Nanobody design against a probable uroporphyrin-III C-methyltransferase

Target sequence (possibly one domain of the protein): MAKVGVRVKVKRIYWPRDPDDGPWVLVERLWPRGVRRGSVDLWMKEAAPSPELRKWFSHDPSKWEEFRTRYLEELSRNPAVEELLEIARRGNVTLVYSARDEEHNGAVVLREFLEKALEG

Starting nanobody, numbered sequentially along the chain: QVQLQESGGGLVQAGGSLRLSCAASGNLLSLKLVGWYRQAPGKERELVASILFGILTRYADSVKGRFTISRDNAKNTVYLQMNSLKPEDTAVYYCAAADFVELSTPFGSEERYDYWGQGTQVTVSS

A model of the two together, with the target as the first chain:
Amino acid sequence: MAKVGVRVKVKRIYWPRDPDDGPWVLVERLWPRGVRRGSVDLWMKEAAPSPELRKWFSHDPSKWEEFRTRYLEELSRNPAVEELLEIARRGNVTLVYSARDEEHNGAVVLREFLEKALEG
Amino acid sequence: QVQLQESGGGLVQAGGSLRLSCAASGNLLSLKLVGWYRQAPGKERELVASILFGILTRYADSVKGRFTISRDNAKNTVYLQMNSLKPEDTAVYYCAAADFVELSTPFGSEERYDYWGQGTQVTVSS
Repeated sequence: MAKVGVRVKVKRIYWPRDPDDGPWVLVERLWPRGVRRGSVDLWMKEAAPSPELRKWFSHDPSKWEEFRTRYLEELSRNPAVEELLEIARRGNVTLVYSARDEEHNGAVVLREFLEKALEG
Repeated sequence: QVQLQESGGGLVQAGGSLRLSCAASGNLLSLKLVGWYRQAPGKERELVASILFGILTRYADSVKGRFTISRDNAKNTVYLQMNSLKPEDTAVYYCAAADFVELSTPFGSEERYDYWGQGTQVTVSS
């Protein structure tokens, strides 16, 4: 059963923080343009989609289902996500992304992965 | 600039306890990662315990079950409670902190920390 009061949120990094967001976690390999260092609490670039997958996807919604499938497979084999999962077990976290597409980005897939792992 | 001040070190007999304190000059809530390191004579400095976002604690195997890291936001202080002390725990203990964490480096890497205290001596006699 999922823990009461633990939530994985997804927000665009340019939006304001809310009091219940918990740590803001950037999971992108490149630091977004125009974002101050203090805007996030944690940068976990090793948990982001591989450079090859990110380049292939290039924010193209027509490639979404294949991107999602491939990124979930990358996450399943990626030891870097363990520290993020431990953080998420203890309290709210917010995954932040820079893309304009709110529905088709790596943070959405990562939230899905974490939520499934938190159920077990 | 954040400044860290350790206190609570001293001489204690084996089996005894000490509590180290690390007071921060700025807002402790802005410090995302706080850790305690120690350096024994002739040895490399090593991570003893860390607390990330005030909730996720980690410990070196050599101190697990004996040491506890905690954070008191009201007092702007992080503690290291050290129980069942052994002569092998004799070292200078350093508080370290970061207000931004990049996890591209291994756990325990000093590169994760931006601010360091001057250290406090703990001596455990047999």

All structures and binding effects here are computed rather than measured, and they may be mistaken.

Mutant 1. A first look at Leu56→Arg with Glu102→Phe predicts much weaker binding than the starting design. In that design, Leu56 in CDR2 lies against target Glu86, while Glu102 in CDR3 rests on target Trp43 and Lys45 and forms a salt bridge with the lysine. The mutant cannot be placed reliably on the target. Phenylalanine cannot keep the salt bridge, and arginine brings a positive charge toward the helix carrying target Arg90, but either change could be responsible. Both are dropped.

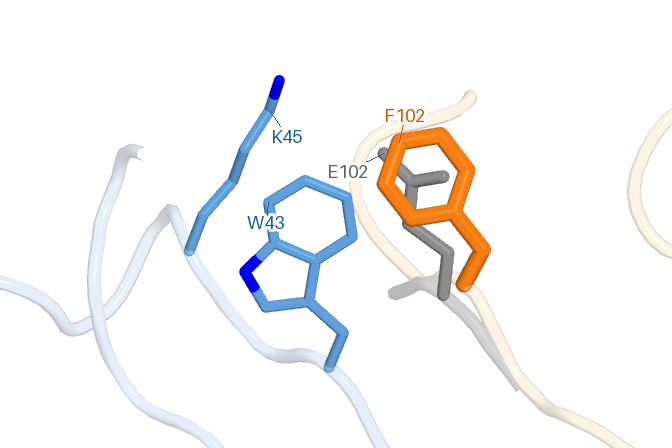
Glu102→Phe beside target Trp43 and Lys45, with the old side chain in gray, the new one in orange and target residues in blue. Each close-up shows one of several predicted models, with close polar atoms joined by dashes; the text follows the consensus of the predictions, so the two can differ.

Mutant 2. For Lys32→Tyr with Ile55→Glu, predicted affinity falls far below that of the starting design. Lys32 in CDR1 forms a salt bridge with target Asp41, and Ile55 in CDR2 leans on target Arg90 and hydrogen-bonds to it through the backbone. No dependable binding geometry emerges for the mutant. A glutamate might seem a natural partner for Arg90, but any benefit it offers does not rescue the pair. Losing the lysine's charge is a plausible cause, though it is not tested alone. Neither change is kept.

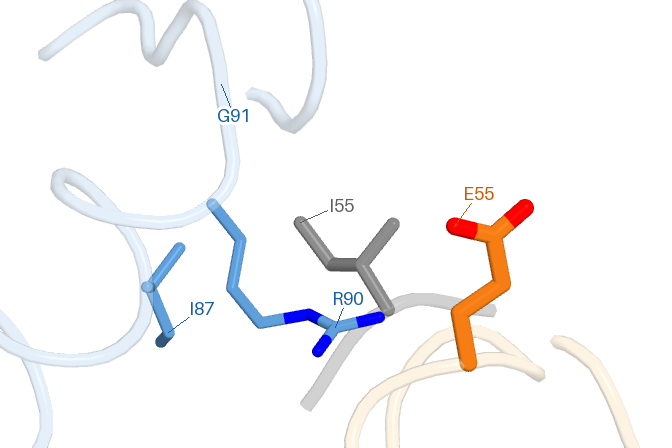
Ile55→Glu with target Ile87, Arg90 and Gly91.

Mutant 3. Phe53→Arg probably makes a worse binder. Phe53 in CDR2 sits against target Pro23, Asp41, Leu42 and Ile87, a largely nonpolar patch where loops meet a helix. With arginine, the model no longer settles on a convincing complex. Although Asp41 is nearby, the likely problem is the cost of putting a charged group among hydrocarbon side chains. The starting design remains the best design so far.

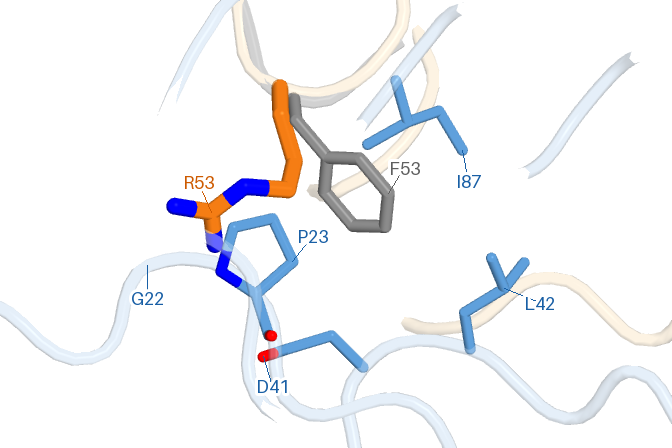
Phe53→Arg, overlaid on the earlier design's pose, with target Gly22, Pro23, Asp41, Leu42 and Ile87.

Mutant 4. What Ile55→Arg does, in the prediction, is strengthen binding. Isoleucine has side-chain contact and a backbone hydrogen bond with target Arg90, whereas the arginine only grazes that residue, so these contacts do not explain the gain. In later models that carry it, Arg55 often hydrogen-bonds to the backbone of target Gly91 and Asn92, just past the end of the helix. A long hydrogen-bond donor may suit the backbone carbonyls there. This mutant becomes the best design so far.

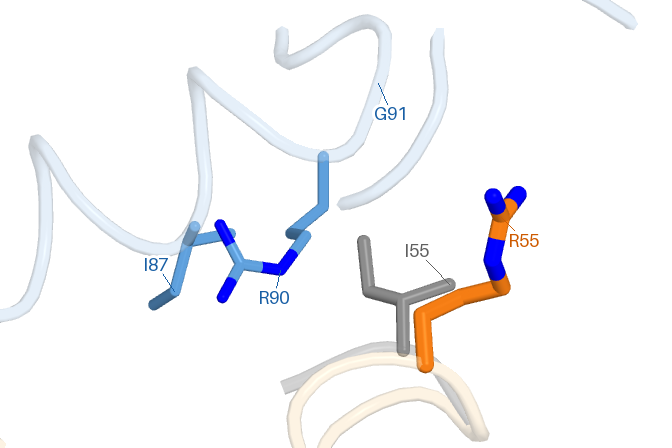
Ile55→Arg with target Ile87, Arg90 and Gly91.

Mutant 5. With Glu102→Pro, the nanobody is expected to associate far less readily than the best design so far. Glu102 touches target Trp43 and pairs with target Lys45, and the proline mutant has no trustworthy placement. Besides removing the charge, proline takes away a backbone NH and restricts the chain. That may matter because its neighbors in the nanobody, Val101 and Leu103, both hydrogen-bond to the target backbone. The change is discarded.

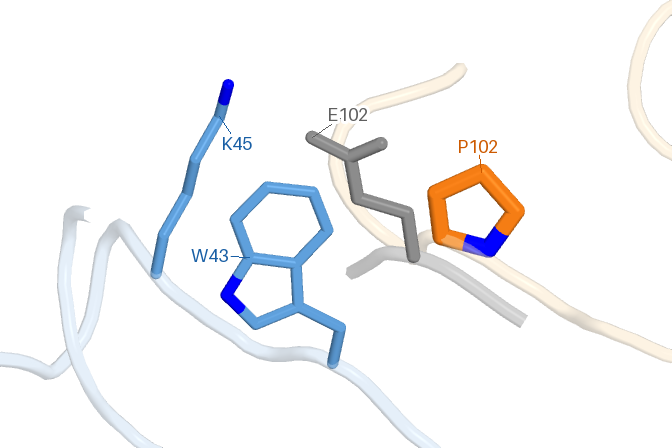
Glu102→Pro with target Trp43 and Lys45.

Mutant 6. Against the best design so far, Phe53→Leu with Phe100→Leu is predicted to bind better. Leu53 keeps target Pro23 and Leu42 but gives up Asp41 and, in this model, Ile87. Leu100 in CDR3 retains the phenylalanine's contacts with target Trp31, Arg37, Val40 and Trp43, and adds Leu42. Further along CDR3, Leu103 reaches target Leu84 and Ser104 hydrogen-bonds to the backbone of target Glu46. Glu102 still touches target Lys45, but loses the salt bridge and its contact with Trp43. The smaller nonpolar side chains may let the loops seat more closely, though their separate contributions are unknown. Both are carried forward.

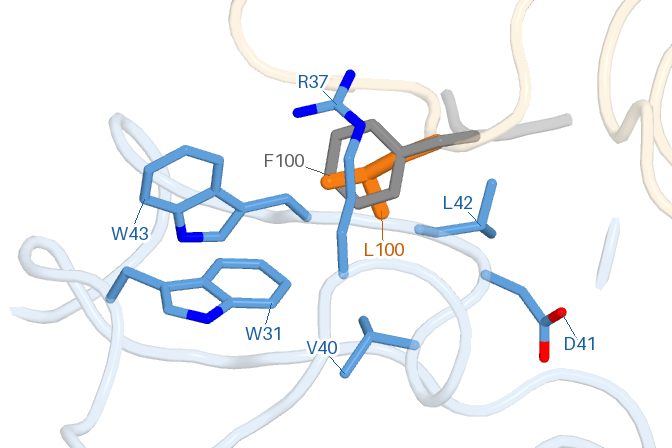
Phe100→Leu with target Trp31, Arg37, Val40, Asp41, Leu42 and Trp43.

Mutant 7. On a quick reading of the prediction, Leu56→Asn seems neutral for binding. Leucine rests on target Glu86, while asparagine hydrogen-bonds to that residue's backbone and touches target Ile87 and Arg90. Next door, the nanobody's Arg55 loses its hold on target Gly91 and Asn92. The gains and losses may cancel, and this position evidently accepts a small polar side chain. Leu56 stays.

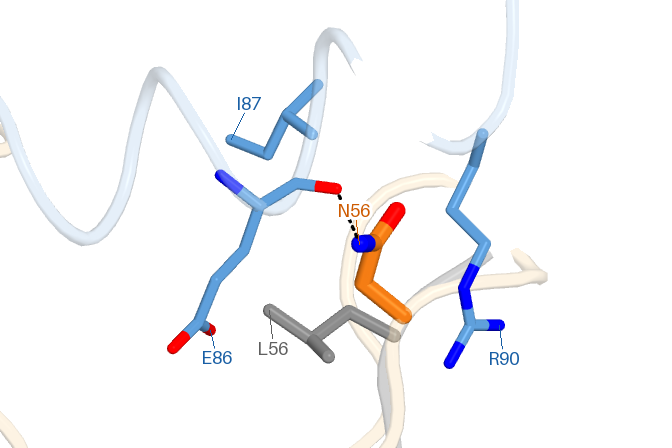
Leu56→Asn with target Glu86, Ile87 and Arg90.

Mutant 8. For Glu102→Asp, computed affinity improves on the best design so far. The glutamate lies against target Lys45, whereas the shorter aspartate only skims Lys45 and Trp43. The nanobody's Arg55 also loses contact with target Pro23 and Gly91, so the contacts offer no clear explanation. Aspartate may suit the shape of CDR3 while keeping a negative charge near the lysine. Asp102 is adopted.

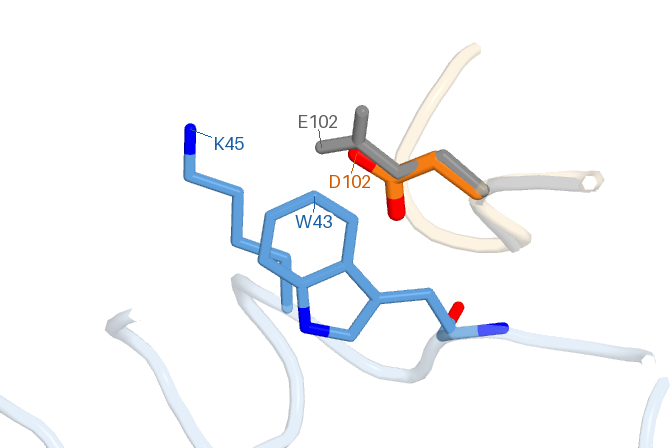
Glu102→Asp with target Trp43 and Lys45.

Mutant 9. Asp99→Ala with Ser104→Gln probably gives a much worse binder. Asp99 in CDR3 forms a salt bridge with target Arg37, and alanine makes no lasting contact. The nanobody's Leu100 and Asp114 lose Arg37 as well. Gln104 still touches target Glu46, but lacks serine's hydrogen bonds to the backbone of target Lys45 and Glu46. CDR3 thus appears to loosen at two points, and renewed contacts from Arg55 to target Pro23, Gly91 and Asn92 do not compensate. The loss cannot be assigned to one change, and both are dropped.

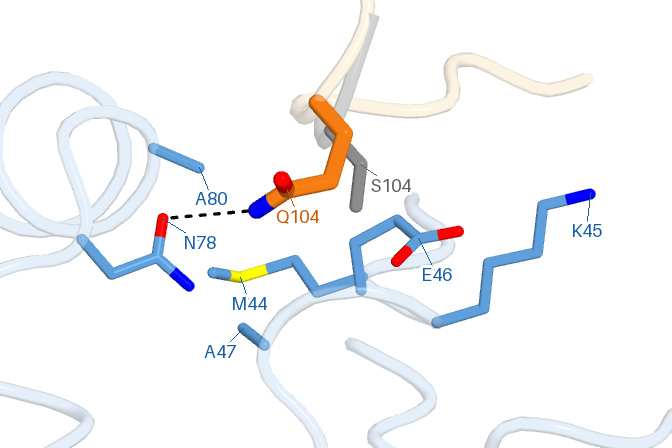
Ser104→Gln with target Met44, Lys45, Glu46, Ala47, Asn78 and Ala80.

Mutant 10. What Asp114→Asn does, by the model's estimate, is leave binding about where it was. Asp114, late in CDR3, forms a salt bridge with target Arg37, which the uncharged asparagine hardly reaches. This bridge seems dispensable, perhaps because the nanobody's Asp99 can pair with the same arginine, or because surface charge pairs gain little over contact with water. Asp114 is retained.

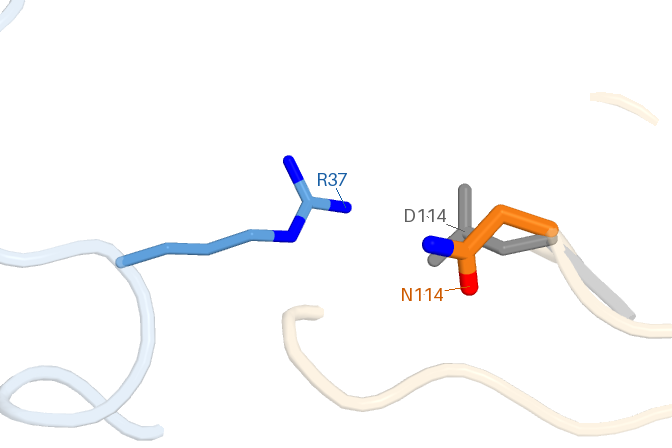
Asp114→Asn with target Arg37.

Mutant 11. With Thr57→Ile and Phe107→Pro, the nanobody is expected to associate more readily than the best design so far. Position 57 in CDR2 has no persistent target contact before or after, and position 107 in CDR3 only brushes target Glu83 with either side chain. Elsewhere, Arg55 regains target Pro23 and Gly91, Arg58 loses its salt bridge to target Glu86, and Asp99 and Leu100 let go of target Arg37. Direct contacts do not account for the gain. An effect on loop shape, such as proline stiffening CDR3, is possible, but neither change is tested alone. Both are carried forward.

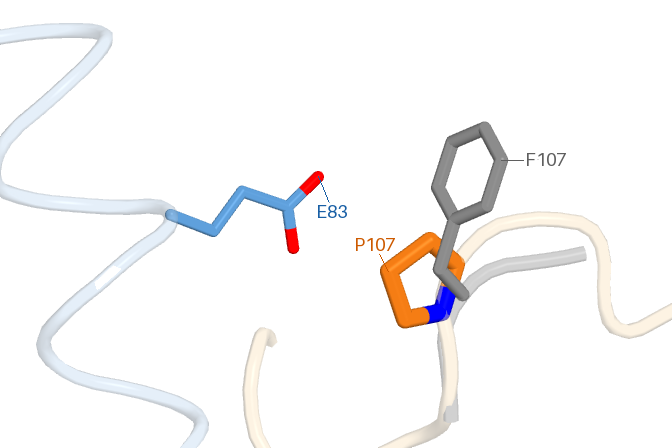
Phe107→Pro with target Glu83.

Mutant 12. Compared with the best design so far, Arg58→Asn with Val101→Tyr is predicted to bind far worse. Arg58 in CDR2 forms a salt bridge with target Glu83, and asparagine has no stable contact. Val101 makes backbone-to-backbone hydrogen bonds with target Asp41 and Trp43. Tyrosine touches target Leu42 and hydrogen-bonds to Glu83, but of the backbone bonds it keeps only the one to Trp43. The nanobody's Leu103 loses target Leu84 and Ser104 loses target Glu46, although contacts with target Arg37 return. The bulky ring may displace CDR3, the missing salt bridge may be costly, or both. Neither change is kept.

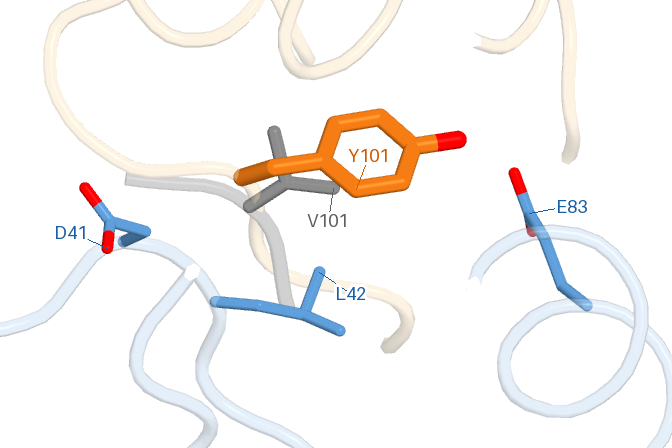
Val101→Tyr with target Asp41, Leu42 and Glu83.

Mutant 13. At a glance, Ser104→Tyr seems to hurt predicted binding. Tyrosine still lies against target Glu46, but serine's hydrogen bond to that residue's backbone disappears. So does the backbone bond between the nanobody's Leu103 and target Trp43. Recovered contacts from Arg58 to target Glu86 and from Leu100 to target Arg37 do not make up the difference. A small hydroxyl side chain probably lets the loop approach the target backbone in a way that a large ring cannot. Ser104 stays.

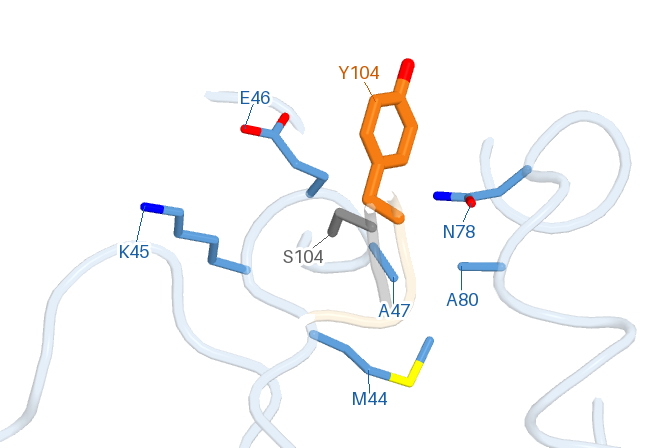
Ser104→Tyr with target Met44, Lys45, Glu46, Ala47, Asn78 and Ala80.

Mutant 14. For Leu53→Phe with Val101→Asp, modelled affinity drops steeply from the best design so far. Phe53 keeps leucine's contacts with target Pro23, Leu42 and Ile87 and adds Asp41. Asp101 loses valine's backbone bonds to target Asp41 and Trp43, making only glancing contact with Arg37 and Trp43. The nanobody's Leu100 comes away from target Trp31 and Val40, and Leu56 from target Ile87. Since Phe53 is accommodated in the starting design, suspicion falls more on placing a negative charge near target Asp41 and Leu42, though this is an inference. Both changes are rejected.

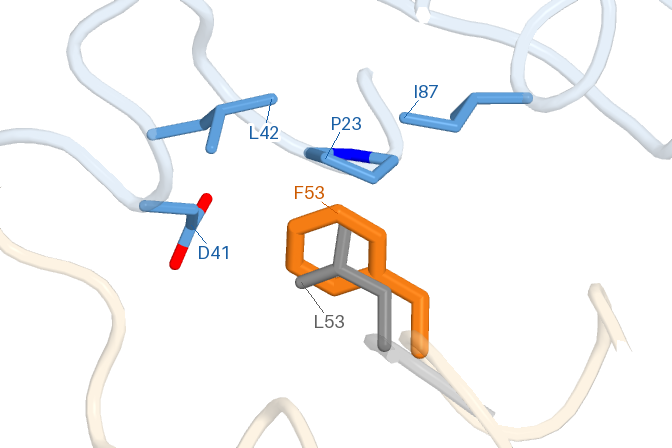
Leu53→Phe with target Pro23, Asp41, Leu42 and Ile87.

Mutant 15. Leu103→Tyr with Ser104→Asn is likely to make a far weaker binder. Leu103 nestles among target Leu42, Met44, Glu83 and Leu84, with a backbone bond to Trp43. Tyrosine keeps most of this and hydrogen-bonds to Glu83, but no longer touches Leu84. Asn104 lies against target Lys45 and gives up serine's contact and hydrogen bond with Glu46. The nanobody's Leu100 regains target Arg37. A poorer nonpolar fit and the lost serine bond could each contribute, and neither change is adopted.

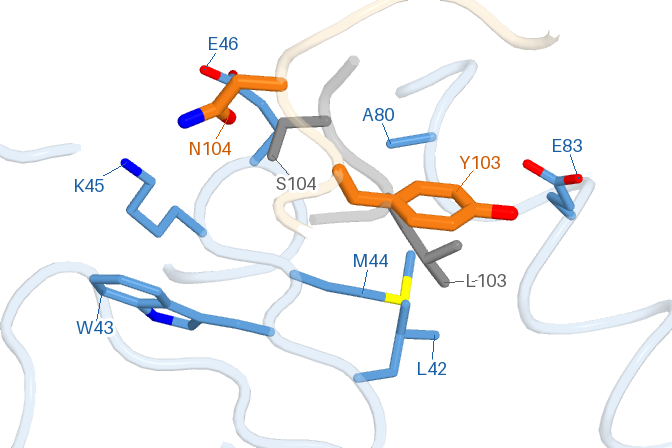
Leu103→Tyr and Ser104→Asn with target Leu42, Trp43, Met44, Lys45, Glu46, Ala80 and Glu83.

The best design overall is mutant 11, which carries Phe53→Leu, Ile55→Arg, Thr57→Ile, Phe100→Leu, Glu102→Asp and Phe107→Pro. It is predicted to bind far better than the starting design, with a confidently modelled interface.

Final sequence: QVQLQESGGGLVQAGGSLRLSCAASGNLLSLKLVGWYRQAPGKERELVASILLGRLIRYADSVKGRFTISRDNAKNTVYLQMNSLKPEDTAVYYCAAADLVDLSTPPGSEERYDYWGQGTQVTVSS

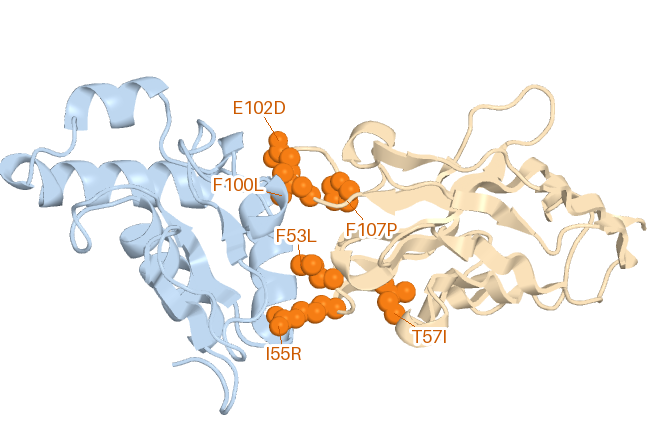
The whole final complex, with the target in pale blue, the nanobody in pale orange and side chains that differ from the start as orange spheres.

The predictions favor a CDR3 that runs along target Asp41 to Glu46, held by backbone hydrogen bonds from Val101 and Leu103 and by a small hydroxyl side chain at 104. They favor leucines on the target's nonpolar patches: Leu53 on Pro23, Leu42 and Ile87; Leu100 on Trp31, Val40, Leu42 and Trp43; and Leu103 on Leu42, Met44 and Leu84. Aspartate is preferred at nanobody position 102, and Ile57 with Pro107 helps as a pair, apparently indirectly.

Around this core, the favored design offers positive side chains: Lys32 to target Asp41, Arg58 and Arg112 to target Glu83, and Arg55 to the target backbone at Ile87, Gly91 and Asn92. Of these, only Arg55 is tested in isolation. Nanobody position 56 takes leucine or asparagine, and salt bridges to target Arg37 appear optional.

The predictions argue against arginine at nanobody position 53, proline at 102 and tyrosine at 104. With less certainty, because they come in paired changes, they also disfavor other larger residues at 104, a bulky or acidic residue at 101, aromatic rings at 102 or 103, and removal of the positive charge at 32 or 58.